# Recognizing an aminoacyl-tRNA deacylase with a helical minibinder

A methionine lies on a strand of the aminoacyl-tRNA deacylase from Acetobacter sicerae, between an arginine and a second methionine. It offers a partner two kinds of chemistry: a flexible, nonpolar side chain and a backbone able to form hydrogen bonds. This deacylase is the target of a 68-residue minibinder.

Target sequence: MTKETAATVFLAGQDVPYSLHEYTYAPEGGPIGMQAAEALGSSPDSVLKTLVVEIDRKQPACVIAPVDQKLNLKKVAALFGGRNARMMSPEKAHELTGYQGGGTSPFGQKTDIPLVISQDAMGQDHVYINAGDQGFVVRIAPADVVRLRNAQVVEVGA

Starting binder sequence: HQNLTEEEKEEQFYAGMYLYIALFEYYPGIINEKDYEEIMAVIDSDLPEEEQIRRIEEIWRKAVKARQ

The predicted pose of the binder on its target:
Amino acid sequence: MTKETAATVFLAGQDVPYSLHEYTYAPEGGPIGMQAAEALGSSPDSVLKTLVVEIDRKQPACVIAPVDQKLNLKKVAALFGGRNARMMSPEKAHELTGYQGGGTSPFGQKTDIPLVISQDAMGQDHVYINAGDQGFVVRIAPADVVRLRNAQVVEVGA
Amino acid sequence: HQNLTEEEKEEQFYAGMYLYIALFEYYPGIINEKDYEEIMAVIDSDLPEEEQIRRIEEIWRKAVKARQ
Repeated sequence: MTKETAATVFLAGQDVPYSLHEYTYAPEGGPIGMQAAEALGSSPDSVLKTLVVEIDRKQPACVIAPVDQKLNLKKVAALFGGRNARMMSPEKAHELTGYQGGGTSPFGQKTDIPLVISQDAMGQDHVYINAGDQGFVVRIAPADVVRLRNAQVVEVGA
Repeated sequence: HQNLTEEEKEEQFYAGMYLYIALFEYYPGIINEKDYEEIMAVIDSDLPEEEQIRRIEEIWRKAVKARQ
């Protein structure tokens, strides 16, 4: 019996190849994305973070990028015609997405918010994305992420 | 980094925001609404970027310790 989250329910309704993976979530041991890459035997370039941001303190957006990519928040804001981008507060992000921090998935979010994905993720055959719980990820082709979420492929590197 | 142009100062500020986003993304069960408000106050301050980064790291470390 596999773990069930809003993300796995969403993915089960889609006709795309994917697999589910778990790793030990140990935040005291340093950056979780790098720990996940080691535990999964994968390059950090293939492990993605899912960030919920606010543009100009009002417009929500979701940004997916490799865990080790430094993001330029000015570029992120400009994508939405805004001037400033900031992380959404934990409580507001949970209310909007239905996910707890550290497990936020782009799949099965409670509210439909715009999604962008870093072009640096698109060079990978498969990527690992949070699947709705801490230490729980989905392995999927990045082109399928774009198609399933109607994501825009963007340049957001620092 | 003491003789930075205005553009270089902006780039360092946005690089500091990357660290802030990474902390929220990596361990949000530690950062509560109060910690978030403290972090935002640091970001909105007139402090140099290096000091902002240091203060944000300190807030995060305190939050981690409080959870242990």

All structures here are predicted, and the binding outcomes are computed from them rather than measured. Each trial makes one or more substitutions in the best binder so far, called the reference. The first reference is the starting design, which cannot be placed on the target with confidence.

## The second helix and its surroundings

Trial 1 sets E33R against the reference, and predicted binding is weaker. The substitution turns a negative charge on the binder's second helix into a positive one. Neither design has a dependable placement, so contacts cannot explain the loss. E33 stays.

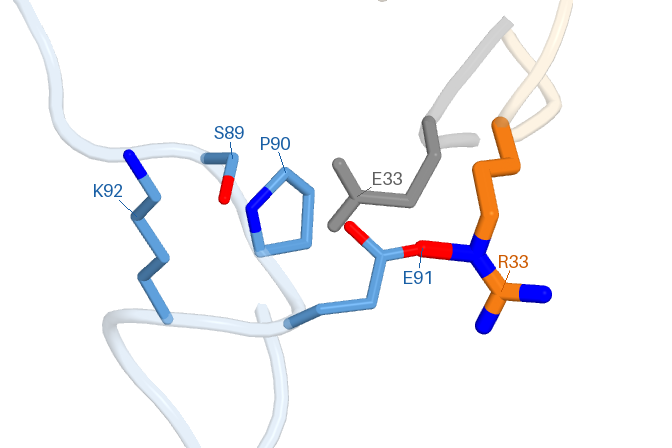
E33R beside target S89, P90, E91 and K92, with the old side chain gray, the new one orange and target residues blue. Dashes in these pictures mark polar contacts in a single prediction; the description keeps to bonds found in a majority of the models.

In trial 2, E10K would make binding no different, by this prediction. This charge reversal falls on the first helix, where the new lysine finds no lasting partner on the target. It is not carried forward.

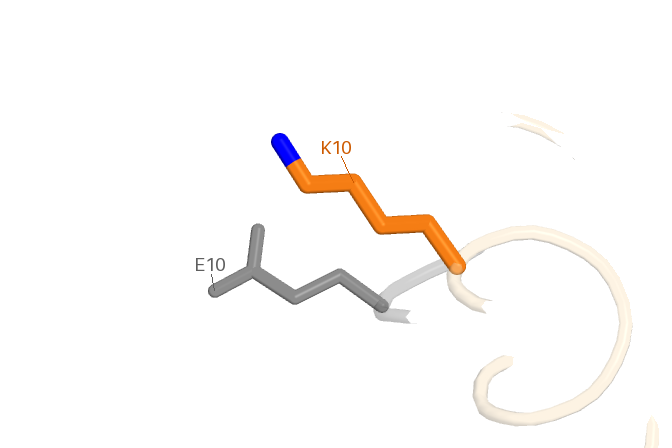
E10K, with the old binder laid onto the new pose and no target residue near enough to draw.

For the Y36R variant of trial 3, the modelled interface binds worse. An aromatic ring on the second helix gives way to a flexible cation. With both poses uncertain, no particular contact can be blamed, and the tyrosine is kept.

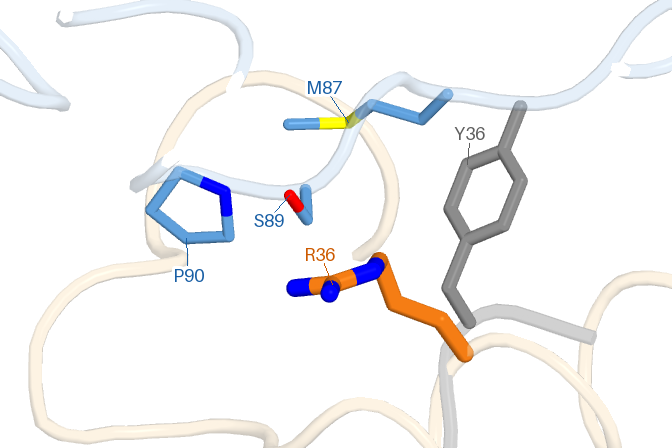
Y36R near target M87, S89 and P90, with the old binder laid onto the new pose.

Under Y36L/M40Q, trial 4, computed binding is worse. The second helix trades its ring for an aliphatic branch and a methionine for an amide, and the placement remains unresolved. Both trials that remove Y36 lose ground, suggesting that the tyrosine is useful, although M40Q may share responsibility here.

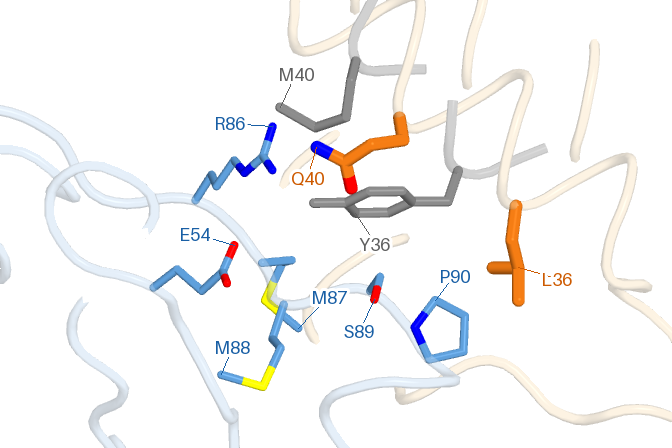
Y36L/M40Q with target E54 and the stretch from R86 to P90.

## The end of the first helix

The Y20H/P28Y form of the binder, trial 5, is expected to grip the target about as tightly as the reference. It has a smaller, more polar ring on the first helix and a tyrosine in place of proline in the following loop. No reliable pose emerges, and neither substitution is adopted.

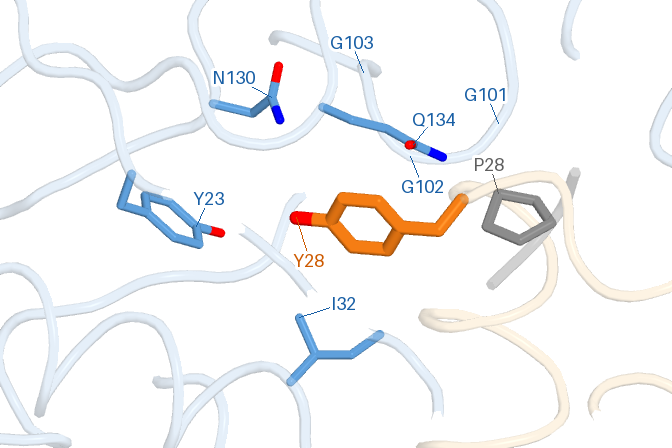
P28Y among target residues including I32, G101, G102 and Q134.

In silico, Y26M in trial 6 should greatly raise affinity for the target. The binder now takes a defined position. Its M26, at the end of the first helix, rests against target G30 and P31, while its backbone forms a hydrogen bond with target Y25. A flexible methionine may fit this glycine and proline surface more readily than a rigid ring does. The Y26M design becomes the reference.

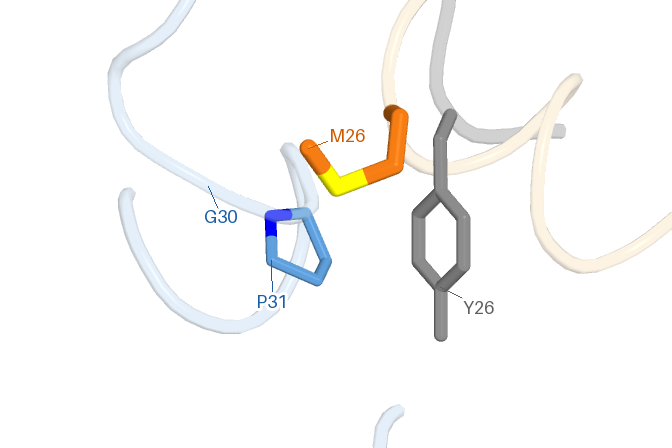
Y26M against target G30 and P31, with the old binder laid onto the new pose.

## The arginine pair

Trial 7 compares D44E with the new reference, and predicted binding is equivalent. On the binder's second helix, D44 forms a salt bridge with target R57. The longer glutamate reaches target R86 as well, without evident benefit, perhaps because water competes strongly for such charged groups. D44 is retained.

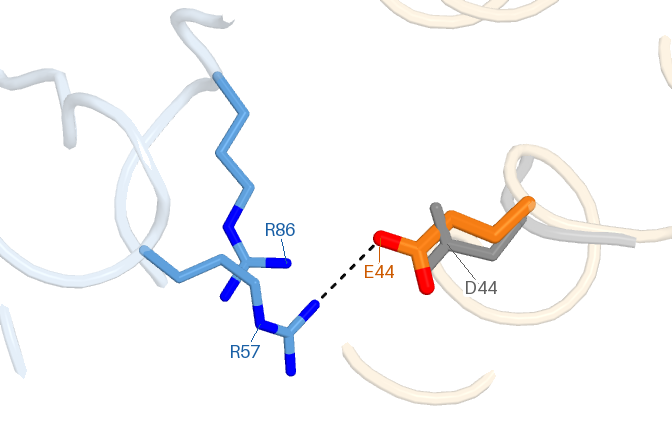
D44E with target R57 and R86.

On the prediction for trial 8, D44E/K62E would leave binding much the same. This time E44 pairs only with target R57, as the aspartate does. Binder position 62, on the third helix, makes no persistent contact as either lysine or glutamate. The reference is unchanged.

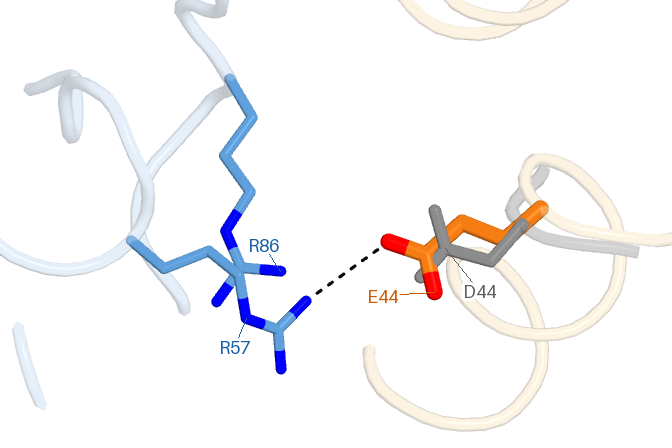
D44E in the double variant, with target R57 and R86.

## The face of the first helix

For M17W/M26S, trial 9, the computed interface binds far worse. In the reference, binder M17 lies against target L73, R86 and M87, and M26 covers target G30 and P31. The variant has no trustworthy pose. Tryptophan may crowd the first site, and serine may be too small for the second, but the trial cannot separate these effects.

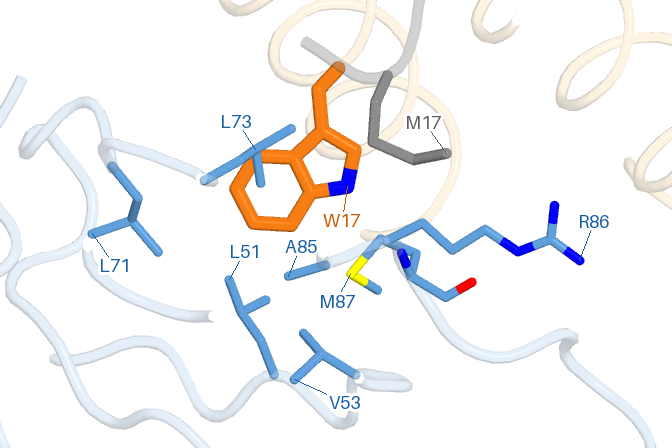
M17W among target residues including L51, L73, R86 and M87.

Under E10Y/E25Q in trial 10, predicted binding is much worse. The substitutions remove negative charges from opposite ends of the first helix. Binder E10 pairs with target K74, while E25 pairs with target K49 and makes a backbone-to-backbone hydrogen bond with target I32. Neutral replacements cannot keep the salt bridges, which plausibly explains why the pose becomes uncertain, though the share of each is unknown.

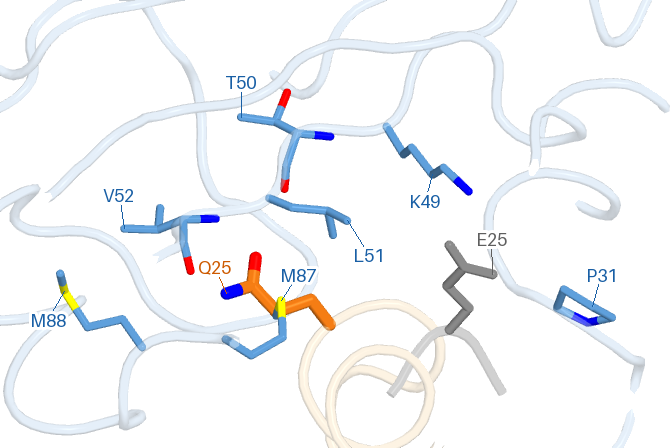
E25Q near target K49, P31 and L51, with the variant laid onto the earlier pose.

The M17Q/Y18H form, trial 11, grips the target more tightly in the model. Binder Q17 still touches target L73 and R86, but exchanges the methionine's packing against target M87 for a hydrogen bond to that residue's backbone. H18 gives up the tyrosine's hydrogen bond to the backbone of target L73 and lies against K70 and L73. Nearby, binder I21 gains contact with target L51.

Glutamine appears to suit a place that offers both nonpolar surface and an available backbone group, although the gain belongs to the pair. Both substitutions join Y26M in the reference.

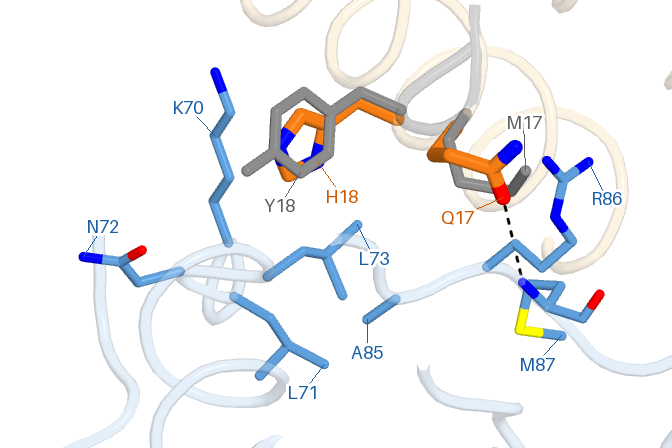
M17Q/Y18H with the target segments K70 to L73 and A85 to M87.

In silico, E10K/F13L in trial 12 should sharply lower affinity. Binder position 10 loses its salt bridge to target K74, and leucine keeps none of the phenylalanine's hold on target N84, A85 and R86. The pose shifts, and binder Y14 loses contact with target L73, K74 and R83. A new hydrogen bond from binder Y36 to target R86 does not compensate.

Repulsion between lysines may contribute. E10K alone is neutral in trial 2, but that reference may have had no settled interface to disrupt.

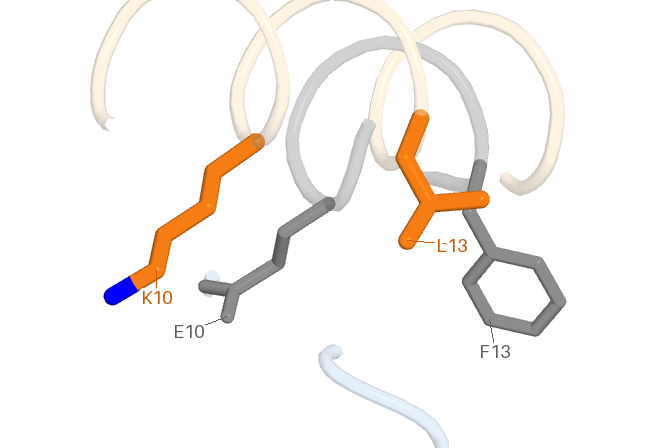
E10K/F13L, with the old binder laid onto the new pose and no target residue within drawing range.

Trial 13 sets F24P against the reference, and modelled binding is far weaker. Binder F24 sits against target L51, M87 and G101, whereas the proline variant cannot be reliably placed. Proline removes the aromatic ring and also lacks the amide hydrogen used in helical bonding, so it may distort the first helix just ahead of E25 and M26.

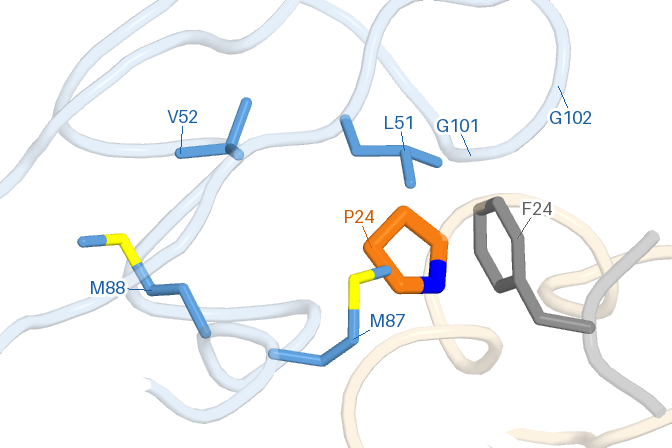
F24P near target L51, M87 and G101, with the variant laid onto the earlier pose.

By the prediction for trial 14, F13I would weaken binding. Isoleucine fails to maintain the ring's contacts with target N84, A85 and R86. Other losses follow: binder E10's salt bridge to target K74, Y14's hydrogen bond to the target A85 backbone, and F24's contact with target L51.

New links from binder E11 to target K74 and from binder Y36 to target R86 fall short of repairing this. Hydrophobicity alone seems insufficient at position 13, where a broad, flat ring probably covers the strand better. F13 stays.

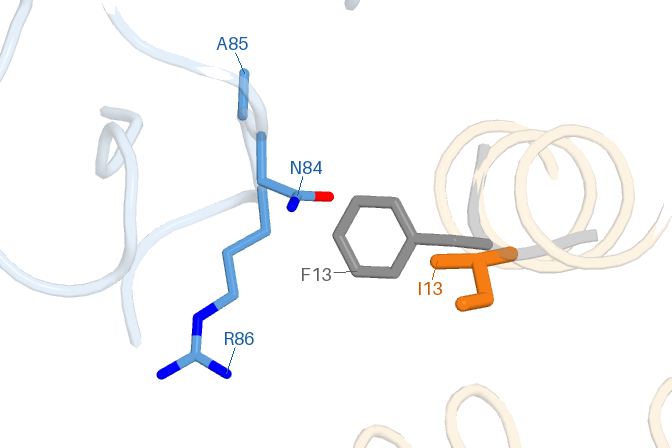
F13I beside target N84, A85 and R86.

For F24E/N32Q, trial 15, the predicted interface binds about the same. Glutamate abandons the ring's contacts with target L51, M87 and G101, while binder loop position 32 only grazes target P90 in either form. Binder H18 gains contact with target L71, and binder P28 and M40 part from target G102 and R86, respectively.

The contacts do not explain this tolerance. Unless N32Q compensates, it suggests that the damage from F24P owes more to the backbone than to the missing ring. Neither substitution is kept.

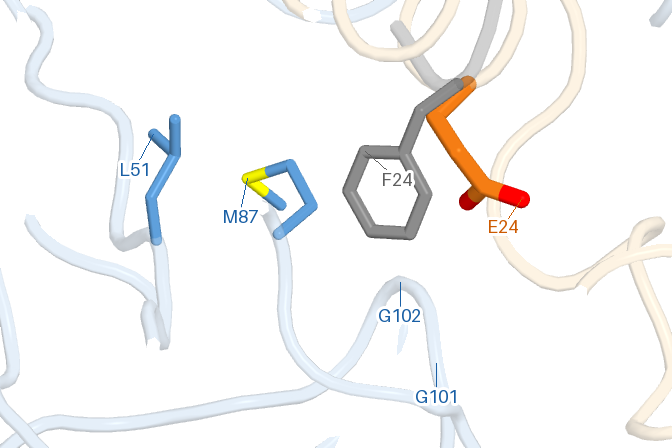
F24E with target L51, M87, G101 and G102.

## The target's loops and the flanks of its strand

Under M26Y in trial 16, computed binding is worse. The restored tyrosine still meets target G30 and P31, but the backbone hydrogen bond to target Y25 disappears, as does binder F24's contact with target L51. Methionine, which stays, may therefore help by letting the nearby backbone settle. This loss is smaller than the gain in trial 6, possibly because Q17 and H18 now support the pose.

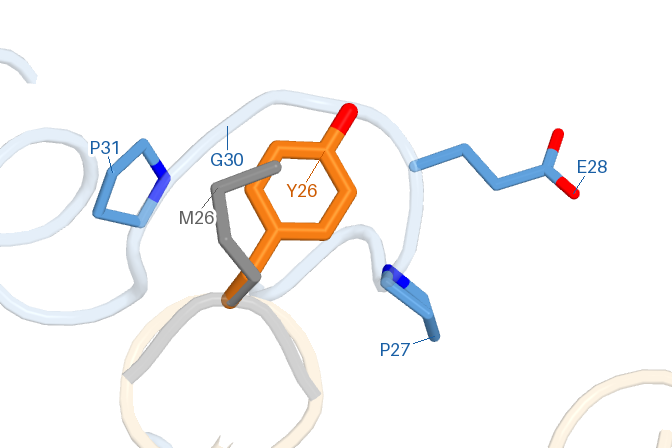
M26Y beside target P27, E28, G30 and P31.

The Y36D form, trial 17, is predicted to grip the target less tightly. Binder Y36 forms a hydrogen bond to the backbone of target M87 and lies along M88, S89 and P90. Aspartate keeps only the S89 and P90 contacts and adds a salt bridge to target R86.

That arginine loses the bridge it has with binder D44 in this reference, while binder E10 gains one with target R83. The rearranged charges apparently cannot replace the tyrosine's reach and surface, and Y36 is retained.

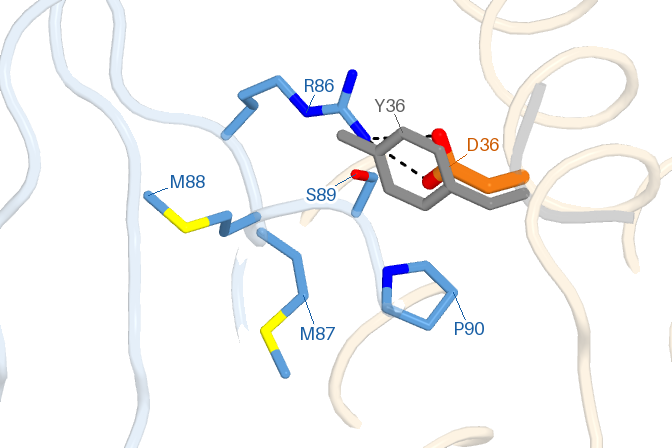
Y36D along target R86, M87, M88, S89 and P90.

In silico, P28E in trial 18 should lower affinity substantially. The binder's loop proline nestles among target Y25, I32 and G102, with a hydrogen bond from its backbone to target Q134. Glutamate bonds to Y25 and G102 instead, still touching G102 but leaving I32.

Binder E25 gains packing against target K49, yet distant contacts break: binder E10 with target K74, F13 with N84, and Y14 with A85. Proline's compact, rigid ring may help align the whole first helix, and it stays.

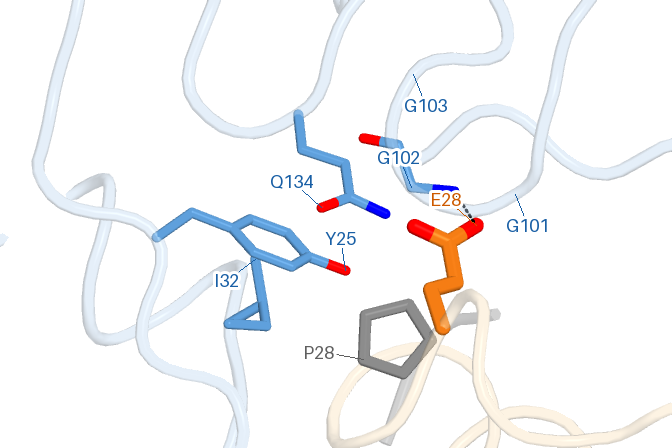
P28E among target Y25, I32, G101 to G103 and Q134.

Trial 19 compares Y14W/Y20R with the reference, and predicted binding is far weaker. On the first helix, Y14 leans on target L73 and K74 and forms hydrogen bonds to the backbones of target R83 and A85, while Y20 covers target M87. Tryptophan touches only target N72, and arginine finds no stable partner.

The binder shifts. Its F13 leaves target N84 and R86, and Q17 also leaves R86, although E25 and I30 gain packing against target K49 and P27. Losing the Y14 hydroxyl is a plausible cause, but so is bringing a charge to the methionine. Both substitutions are dropped.

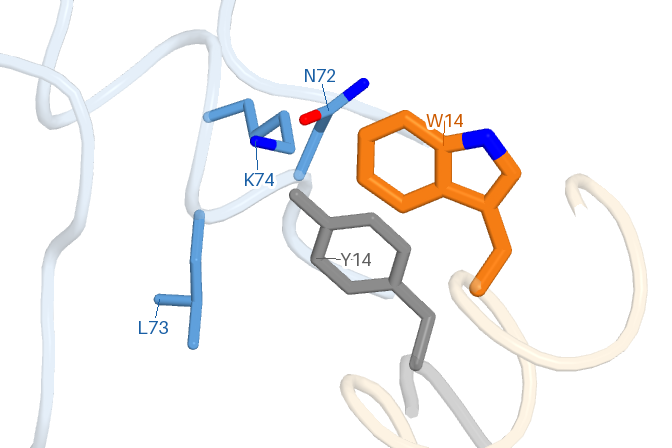
Y14W near target N72, L73 and K74, with the old binder laid onto the new pose.

## The interface as a whole

The best design carries M17Q/Y18H/Y26M. It is predicted to bind far better than the start, with a confidently modelled interface.

Final binder sequence: HQNLTEEEKEEQFYAGQHLYIALFEMYPGIINEKDYEEIMAVIDSDLPEEEQIRRIEEIWRKAVKARQ

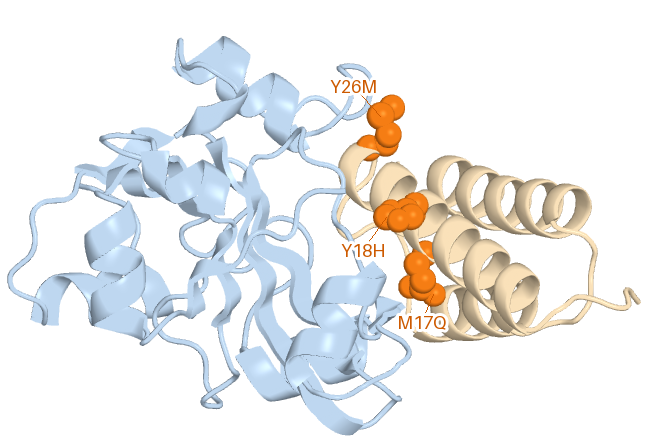
The final complex, with the target pale blue, the binder pale orange and side chains that differ from the start as orange spheres.

The predictions favor a helix that combines nonpolar packing with hydrogen bonds to the target's backbone around M87. Binder F13 supplies a flat ring over target N84 to R86, and Y14 and Q17 supply polar tips that reach the backbone. H18, favored together with Q17, lies beside target L73, while Y20 and I21 cover target M87. From the second helix, Y36 adds both a ring and another bond to the target's backbone.

At the target's glycine-containing loops, the models prefer a flexible methionine at binder position 26 and proline at 28. Acidic side chains meet the surrounding positive charges: binder E10 with target K74, E25 with K49, and D44 with R57 and R86. Position 44 accepts either acid, and positions 24, 32 and 62 appear tolerant in the combinations tried, apart from proline at 24.

The predictions argue against that helical proline, an aliphatic replacement at 13, tyrosine at 26, glutamate at 28, arginine at 33 and a charged residue at 36. On the evidence of paired substitutions only, they also discourage tryptophan at 14 or 17, arginine at 20, serine at 26 and removing the charges of E10 and E25. Extra salt bridges bring no predicted gain in these trials, and the models favor keeping the side chains that fit closely against the target's strand and loops.